Scientist: The target is a DUF6957 domain-containing protein from Pseudomonadaceae.

Target sequence: MKDLNAVTEMLYGPGEPMSGSLMTNEEALVFAHEHLRREQFCLVRGWIWLDLDVTDAQRAVLAKTRRQPVMIYAHTVVYDSARRWDAGDFVRTSPLHRFDEGFLFKTYNTTYVLLGDGVRKRVALETIGRIF

Starting binder: QSRNFEGLTPAERRKENFLTAMMIYLIMEADSPDVPQVRIQGFEDFEEFENSPDFQRFDPEGQKQLRKFMAEVEKIEDVDEDLALEILAEVVQQ

In silico complex, binder last:
């Protein structure tokens, strides 16, 4: 279980500070209703920007579907438009497709609105797999 | 998850291939409603997972996609993360 230490460090260890949106939960709901109404969206706090440590070959495969080797783990879902997760649940995203406005983390499945401050870390692909 | 092909029985190899492929699938589809609550290491192969309540949580299109992916994985004697990712990319593009 040496990988348990890596997972604990990923979830709770230090990282590089990174800023998200300063909107309150209520403001973010209004924003999402107005600008994301035709999308599935998820408001999150306590998020971790995870740069995936991938090989050049793995990066090339991700690029074939316009994905970047980046994922978000968020300790707290504020609201999920598709009701996939309850408020207070954690969530992990699929790889990034597009990052807009400095706080809209878009995957092929969902637009995640990154609220408040988060941290940025580099993590091995295998470590991500172990949180599930 | 580690890859170790030497010294494995056929059943152990099938389990390792299943776990590797499912790990890649779950990472790539992590924001599906069914993904965060699946414990794949308790299953010996895809057939066992496919017959479980956890598989039934996938919507029909997700089930079809996962079956298609695992069918390609099962044709291969040794599946590592790179190969699983390539196979999944081909399946998703369809």
């Amino acid at each position: 279980m040496k990988d348990l230490n890596a997972v604990t460090e990923m979830l709770y260890g230090p990282g590089e500070p990174m800023s998200g949106s300063l909107m309150t939960n209520e403001e973010a709901l209004v924003f999402a209703h107005e600008h994301l109404r035709r999308e599935q969206f998820c408001l999150v706090r306590g998020w971790i920007w995870l740069d995936l440590d991938v090989t050049d070959a793995q990066r090339a495969v991700l690029a074939k579907t316009r994905r970047q080797p980046v994922m978000i783990y968020a300790h707290t879902v504020v609201y999920d438009s598709a009701r996939r997760w309850d408020a207070g649940d954690f969530v992990r995203t699929s790889p990034l497709h597009r990052f807009d406005e400095g706080f809209l983390f878009k995957t092929y499945n969902t637009t995640y609105v990154l609220l408040g401050d988060g941290v940025r870390k580099r993590v091995a692909l295998e470590t991500i797999g172990r949180i599930f | 998850q580690s890859r170790n092909f030497e010294g494995l029985t056929p059943a152990e190899r099938r389990k390792e291939n299943f776990l590797t492929a499912m790990m890649i699938y779950l990472i790539m589809e992590a924001d599906s409603p069914d993904v965060p609550q699946v414990r794949i290491q308790g299953f010996e192969d895809f057939e066992e997972f496919e017959n479980s309540p956890d598989f039934q949580r996938f919507d029909p299109e997700g089930q079809k996609q996962l079956r298609k992916f695992m069918a390609e994985v099962e044709k291969i004697e040794d599946v590592d993360e790179d190969l699983a990712l390539e196979i999944l990319a081909e399946v998703v593009q369809q």

All structures and binding outcomes here are computed predictions, not measurements.

What does Q41->Y, in a binder loop, do?

Colleague: It is predicted to be tolerated, with no real gain. The glutamine has no lasting contact with the target, and the tyrosine only grazes target G129 and F132, apparently too lightly for its ring to help. The starting design remains the incumbent, the best so far and the one each swap is made on.

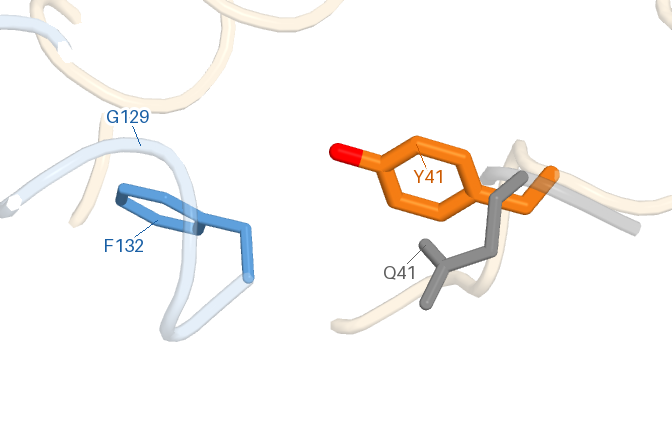
Q41->Y near target G129 and F132, with the old side chain gray, the new one orange and target residues blue. Dashes in these pictures mark polar contacts in a single prediction; the description keeps to bonds found in a majority of the models.

Scientist: And D31->Y, in the loop after the binder's first helix?

Colleague: The modelled interface deteriorates, so the swap is dropped. The aspartate nestles against target W85, T93, S94, N109 and Y112, and hydrogen-bonds to S94, T107, N109 and Y112. With tyrosine, the binder cannot be placed reliably. A bulky ring probably suits this polar pocket poorly.

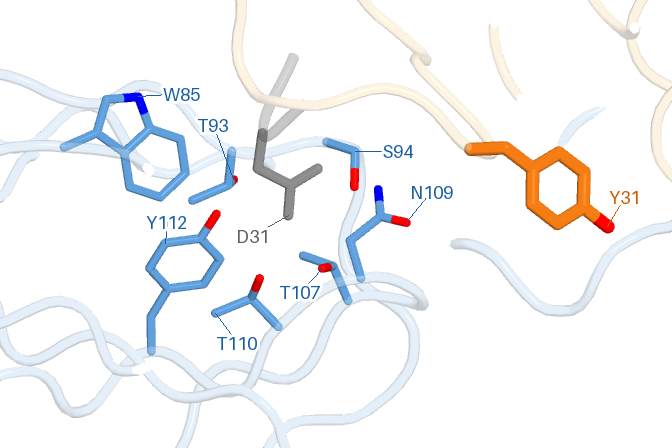
D31->Y laid onto the incumbent's pose, with target W85, S94, N109 and Y112.

Scientist: What about a smaller side chain there, D31->V?

Colleague: That is predicted to impair binding too, and D31 stays. The mutant has no dependable position on the target. Valine is near aspartate in size, but its methyl groups cannot accept hydrogen bonds from the pocket's hydroxyls and amide, which may be the trouble.

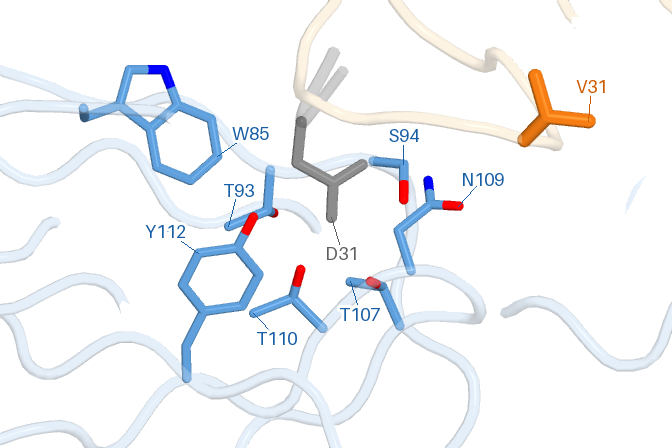
D31->V overlaid on the incumbent's pose, among target S94, T107, N109 and Y112.

Scientist: How does D31->L fare?

Colleague: This mutant is predicted to bind much more weakly and is set aside. Again its placement is uncertain. Leucine branches at the same carbon as aspartate, so a similar outline seems to be of little use without the polar end.

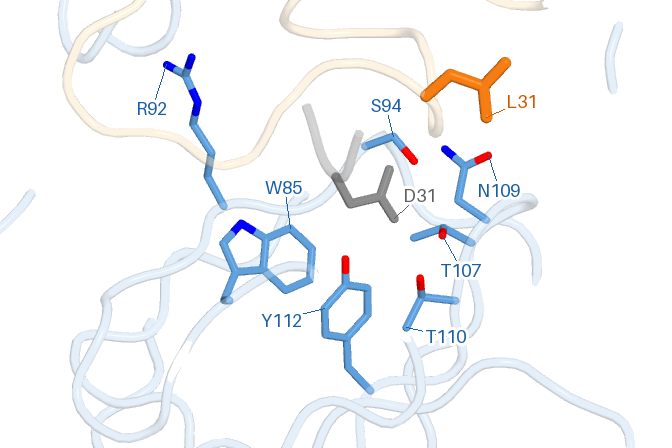
D31->L on the incumbent's pose, with target W85, R92, S94 and Y112.

Scientist: Next door in the same loop, A30->G?

Colleague: The modelled interface improves, and this mutant becomes the incumbent. Alanine brushes target W85, R92, T93 and S94, whereas glycine brushes only R92. The gains lie nearby: the backbone of binder L26 hydrogen-bonds to target R92, and binder E29 forms a salt bridge with target R67. Losing the methyl group, or gaining glycine's backbone freedom, may let the end of the helix settle better.

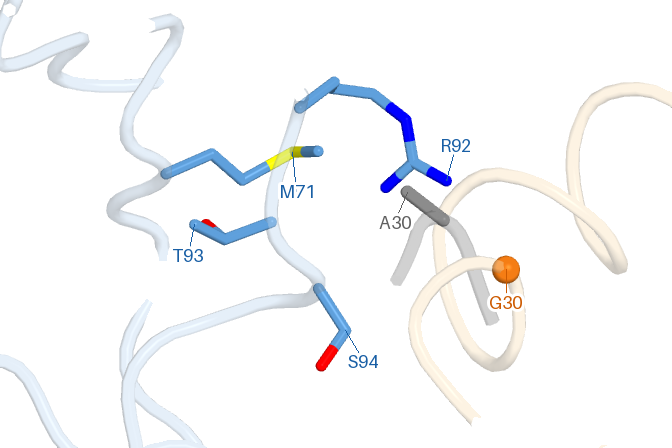
A30->G beside target M71, R92, T93 and S94.

Scientist: With G30 in place, what does Q41->Y do?

Colleague: Predicted binding is about the same, so Q41 stays. Unlike the glutamine, the tyrosine engages the target, hydrogen-bonding to the backbone of G129 and resting against R130. However, the bond from binder L26 to target R92 disappears. New contacts need not add up to a better design.

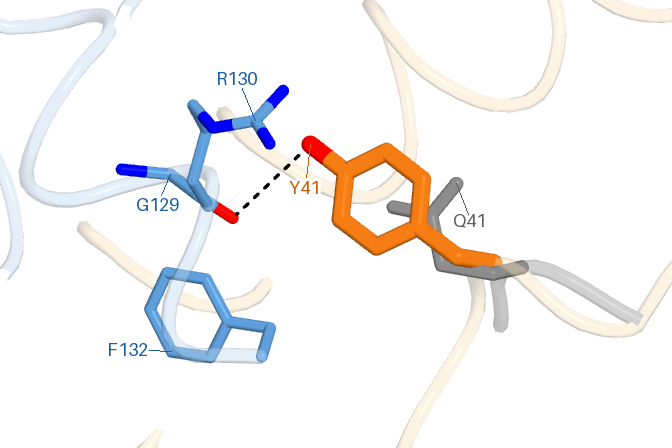
Q41->Y with target G129, R130 and F132.

Scientist: And P33->V, further along the loop from G30?

Colleague: It is predicted to be tolerated, and the incumbent stands. Proline skims target R84 and N109, and valine only R84. Binder Q93 gains a hydrogen bond to the backbone of target K64, while binder L26 loses its bond to target R92 and binder D31 its bond to the backbone of target S94. Proline's rigidity appears dispensable here.

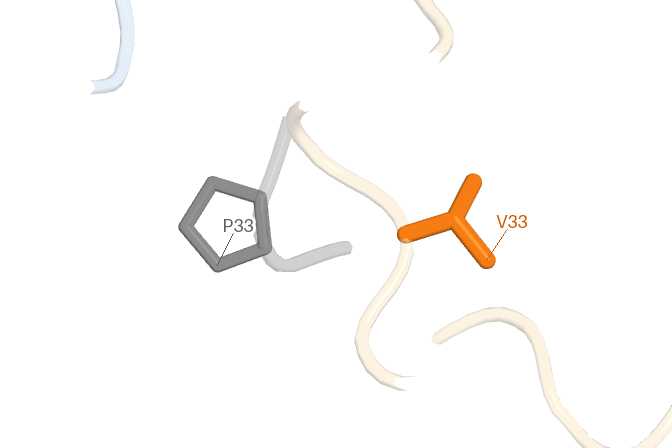
P33->V, with the old binder laid onto the new pose and no target residue near enough to draw.

Scientist: What happens with M28->I, in the first helix?

Colleague: That swap is predicted to be damaging and is not kept. Methionine lies against target L62, R67 and P95, but isoleucine reaches only P95. The same L26 and D31 bonds go as with P33->V. New packing of binder M23, D31 and Q37 against target F132, T107 and F90, respectively, does not compensate. The site probably needs the reach of a long, flexible side chain.

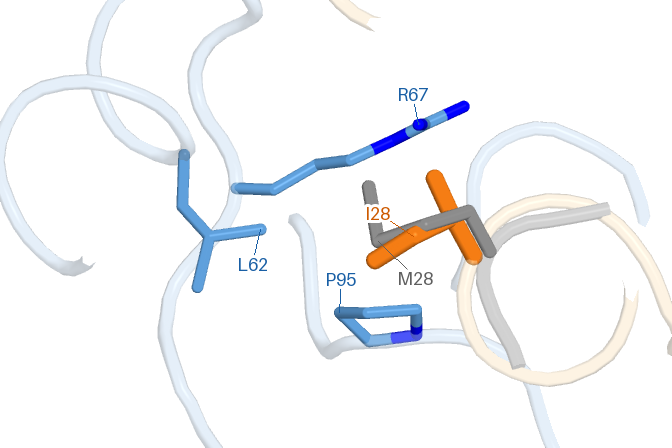
M28->I with target L62, R67 and P95.

Scientist: How about reversing a charge in the fifth helix, with E81->R?

Colleague: The modelled interface is no better or worse, and E81 remains. The glutamate sits near a like charge, target E126, and arginine turns that pairing into a salt bridge, while binder L26 again loses its bond to target R92. Water and salt screen surface charges, which could be why an attractive pair counts for so little.

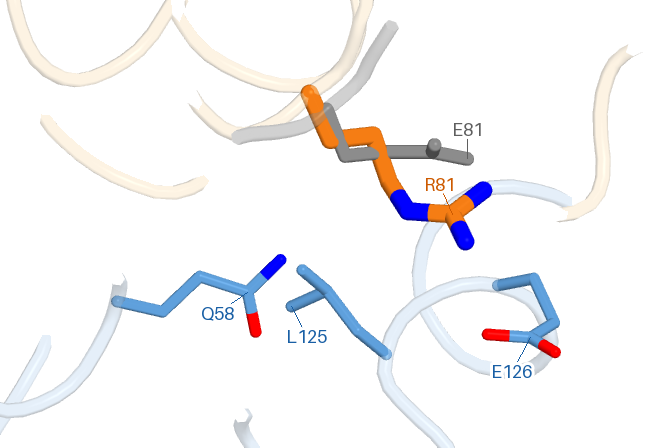
E81->R near target Q58, L125 and E126.

Scientist: And E86->F, in the same helix?

Colleague: It is predicted to be neutral and is not carried forward. Glutamate rests against target V61, whereas phenylalanine hardly meets it, and the bond between binder L26 and target R92 is lost. A hydrophobic ring could suit a valine neighbor, but it seems not to sit snugly enough.

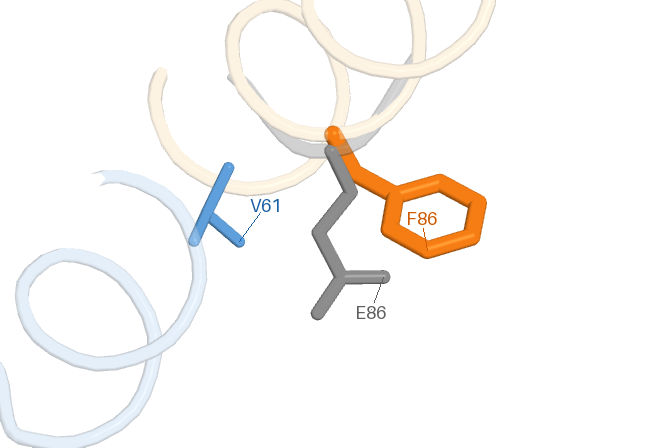
E86->F beside target V61.

Scientist: Back in the loop, what does D31->T give?

Colleague: The modelled interface deteriorates sharply, so the incumbent holds. In the incumbent, D31 has its original contacts plus hydrogen bonds from its own backbone to target R84 and from its side chain to the backbone of target S94. The threonine mutant finds no convincing pose. A hydroxyl on a short, branched side chain presumably cannot stand in for the carboxylate.

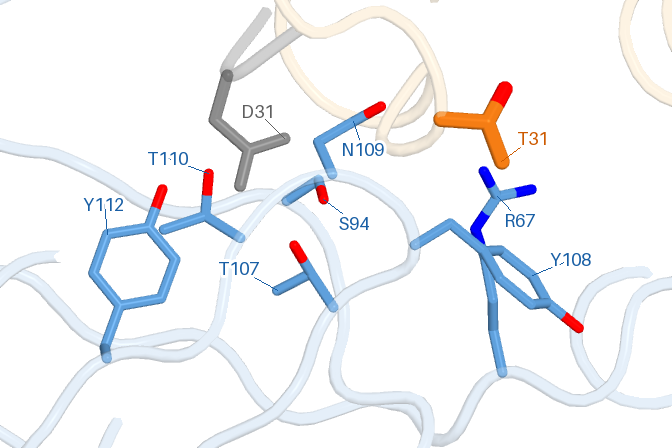
D31->T laid onto the incumbent's pose, with target S94, T107, N109 and Y112.

Scientist: And the amide counterpart, D31->N?

Colleague: It is predicted to impair binding severely and is dropped. Asparagine nearly matches aspartate in shape, yet the mutant's placement is unreliable. The swap removes the charge and replaces an oxygen that accepts hydrogen bonds with a group that donates them. That suggests the target's pocket wants a charged acceptor, and polarity alone is insufficient.

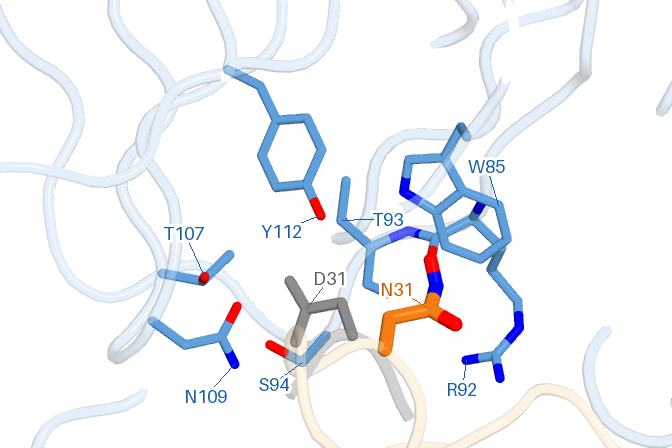
D31->N among target W85, S94, T107, N109 and Y112.

Scientist: What about Q1->G, at the binder's amino terminus?

Colleague: Predicted binding holds level, and Q1 stays. Glutamine makes no persistent contact, and glycine has only a glancing one with target E126. This end of the chain seems to contribute little.

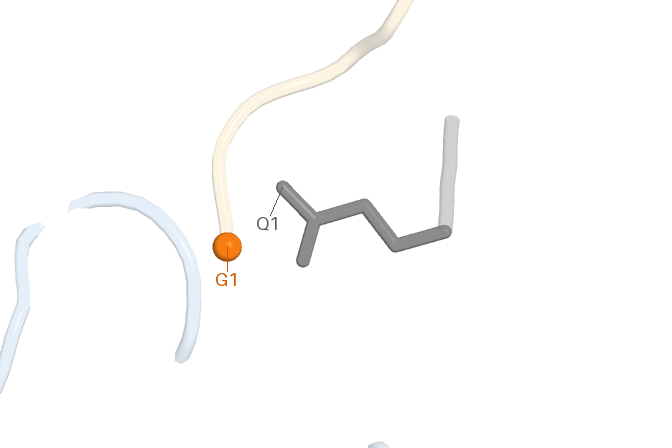
Q1->G, with the old binder overlaid on the new pose and no target residue close enough to show.

Scientist: And D59->T, in another binder loop?

Colleague: This mutant is predicted to bind more tightly and takes over as the incumbent, carrying G30 with it. Neither residue at 59 keeps contact with the target. Elsewhere, binder I40 gains a backbone-to-backbone hydrogen bond with target F132, and binder D82 stops packing against target Q58. The effect may be indirect, but the contacts don't explain how it arises.

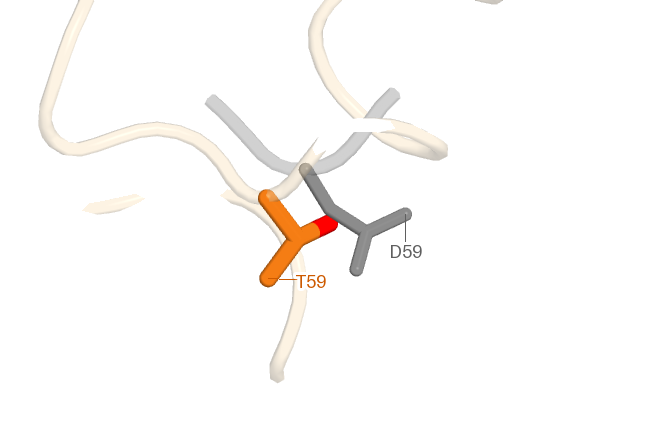
D59->T, with no target residue within drawing range.

Scientist: What does Q1->M do at the terminus?

Colleague: It is predicted to be tolerated without displacing the incumbent. Neither glutamine nor methionine settles against the target, so the hydrophobic side chain probably has nothing there to bury itself against.

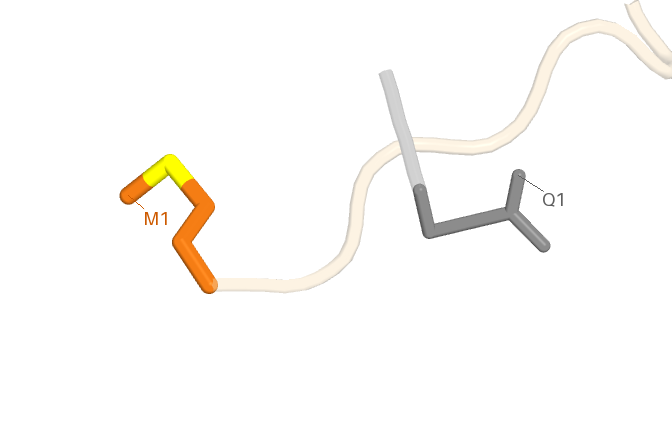
Q1->M, with the old binder laid onto the new pose and no target residue near enough to appear.

Scientist: And removing a charge in the fifth helix, E86->Q?

Colleague: The modelled interface fares about the same, so E86 stays. Glutamine touches target V61 more lightly than glutamate does, and binder E81 is no longer close to the like charge of target E126. Together with the phenylalanine mutant, this suggests position 86 does not depend on its charge.

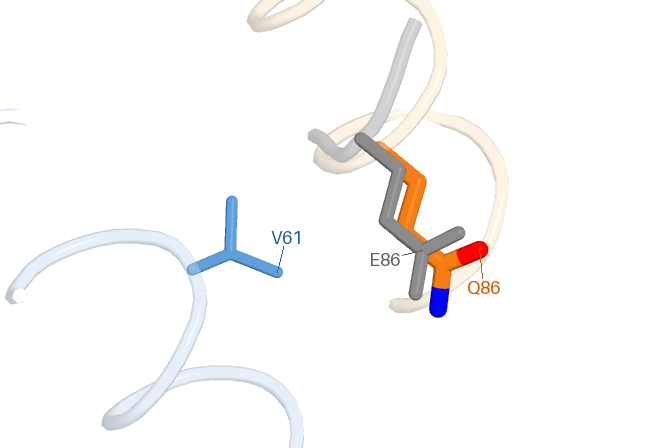
E86->Q next to target V61.

Scientist: How does the loop take D31->S?

Colleague: The swap is predicted to be highly damaging, and aspartate is retained. Serine keeps the backbone-mediated bonds with target R84 and S94 and still lies against T93. It loses the other packing and the hydrogen bonds to the side chains of target S94, T107, N109 and Y112. Short and uncharged, it seems unable to serve the whole pocket.

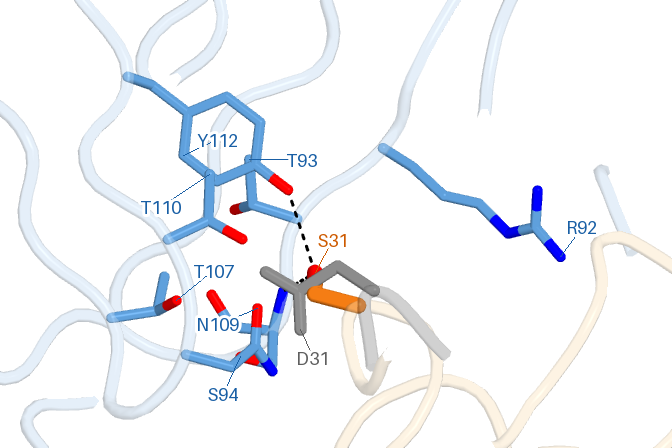
D31->S with target T93, S94, T107, N109 and Y112.

Scientist: What about V92->I, late in the fifth helix?

Colleague: It is predicted to be advantageous, and joins G30 and T59 in the incumbent. Valine has no stable target contact, while isoleucine just reaches target R67, and binder L85 now also presses against target L62. The extra carbon may adjust how the helix sits, since its own contact looks too faint to explain the gain.

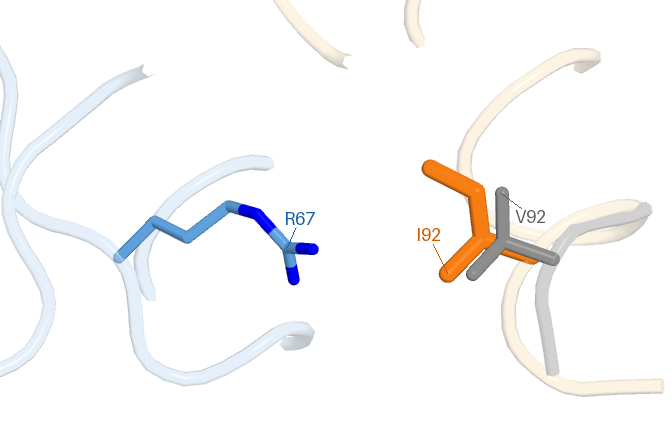
V92->I near target R67.

Scientist: And L26->Q, in the first helix?

Colleague: Predicted binding is essentially unchanged, so L26 stays. Both residues lean on target F132. Glutamine's methylene groups can also lie against an aromatic ring, which may be why a polar residue is accepted here.

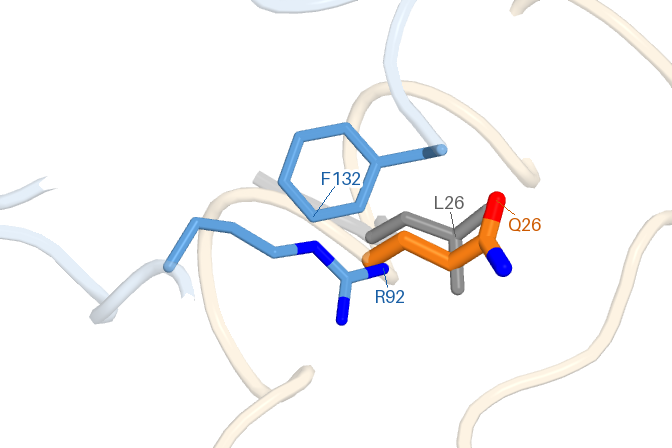
L26->Q with target R92 and F132.

Scientist: Which design comes out best overall?

Colleague: The one carrying A30->G/D59->T/V92->I. It is predicted to bind far more tightly than the start, and its interface is modelled with confidence.

Final binder: QSRNFEGLTPAERRKENFLTAMMIYLIMEGDSPDVPQVRIQGFEDFEEFENSPDFQRFTPEGQKQLRKFMAEVEKIEDVDEDLALEILAEVIQQ

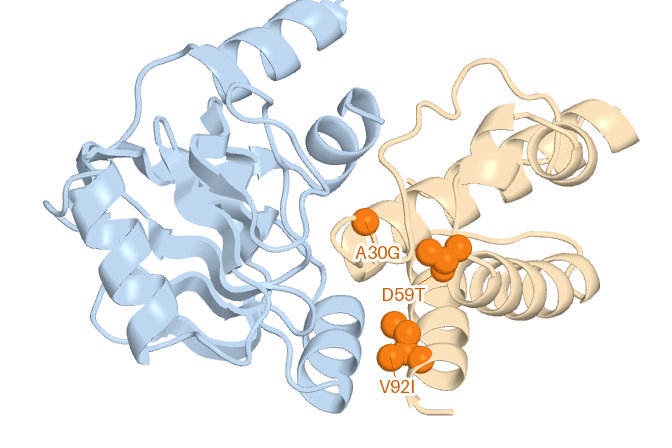
The whole final complex, with the target pale blue, the binder pale orange and side chains that differ from the start as orange spheres.

Scientist: So what does this target want from a binder?

Colleague: Above all, the predictions favor aspartate at binder position 31, a compact, charged acceptor for target S94, T107, N109 and Y112. They also favor methionine over isoleucine at 28, spanning target L62, R67 and P95.

Hydrophobic packing extends the modelled interface. Binder I27 meets target M71, L125, I128 and F132, binder M23 meets target G129, and binder L85 meets target Q58, V61 and L62. Binder L26, R39 and I40 gather around target F132. Among the polar contacts, binder E29 and E90 form salt bridges with target R67 and K64, respectively, and binder D82 hydrogen-bonds to target Q58. Of these positions only 26 is varied, and it accepts glutamine, so the needs of the rest are inferred from the structure alone.

The predictions also favor glycine at 30, threonine at 59 and isoleucine at 92, although these touch the target little or not at all. They are indifferent to the swaps at 1, 33, 41, 81 and 86, even ones that add a hydrogen bond or salt bridge. What they argue against is shortening the reach of M28 and, most strongly, trading the carboxylate of D31 for an aromatic, aliphatic or neutral polar side chain.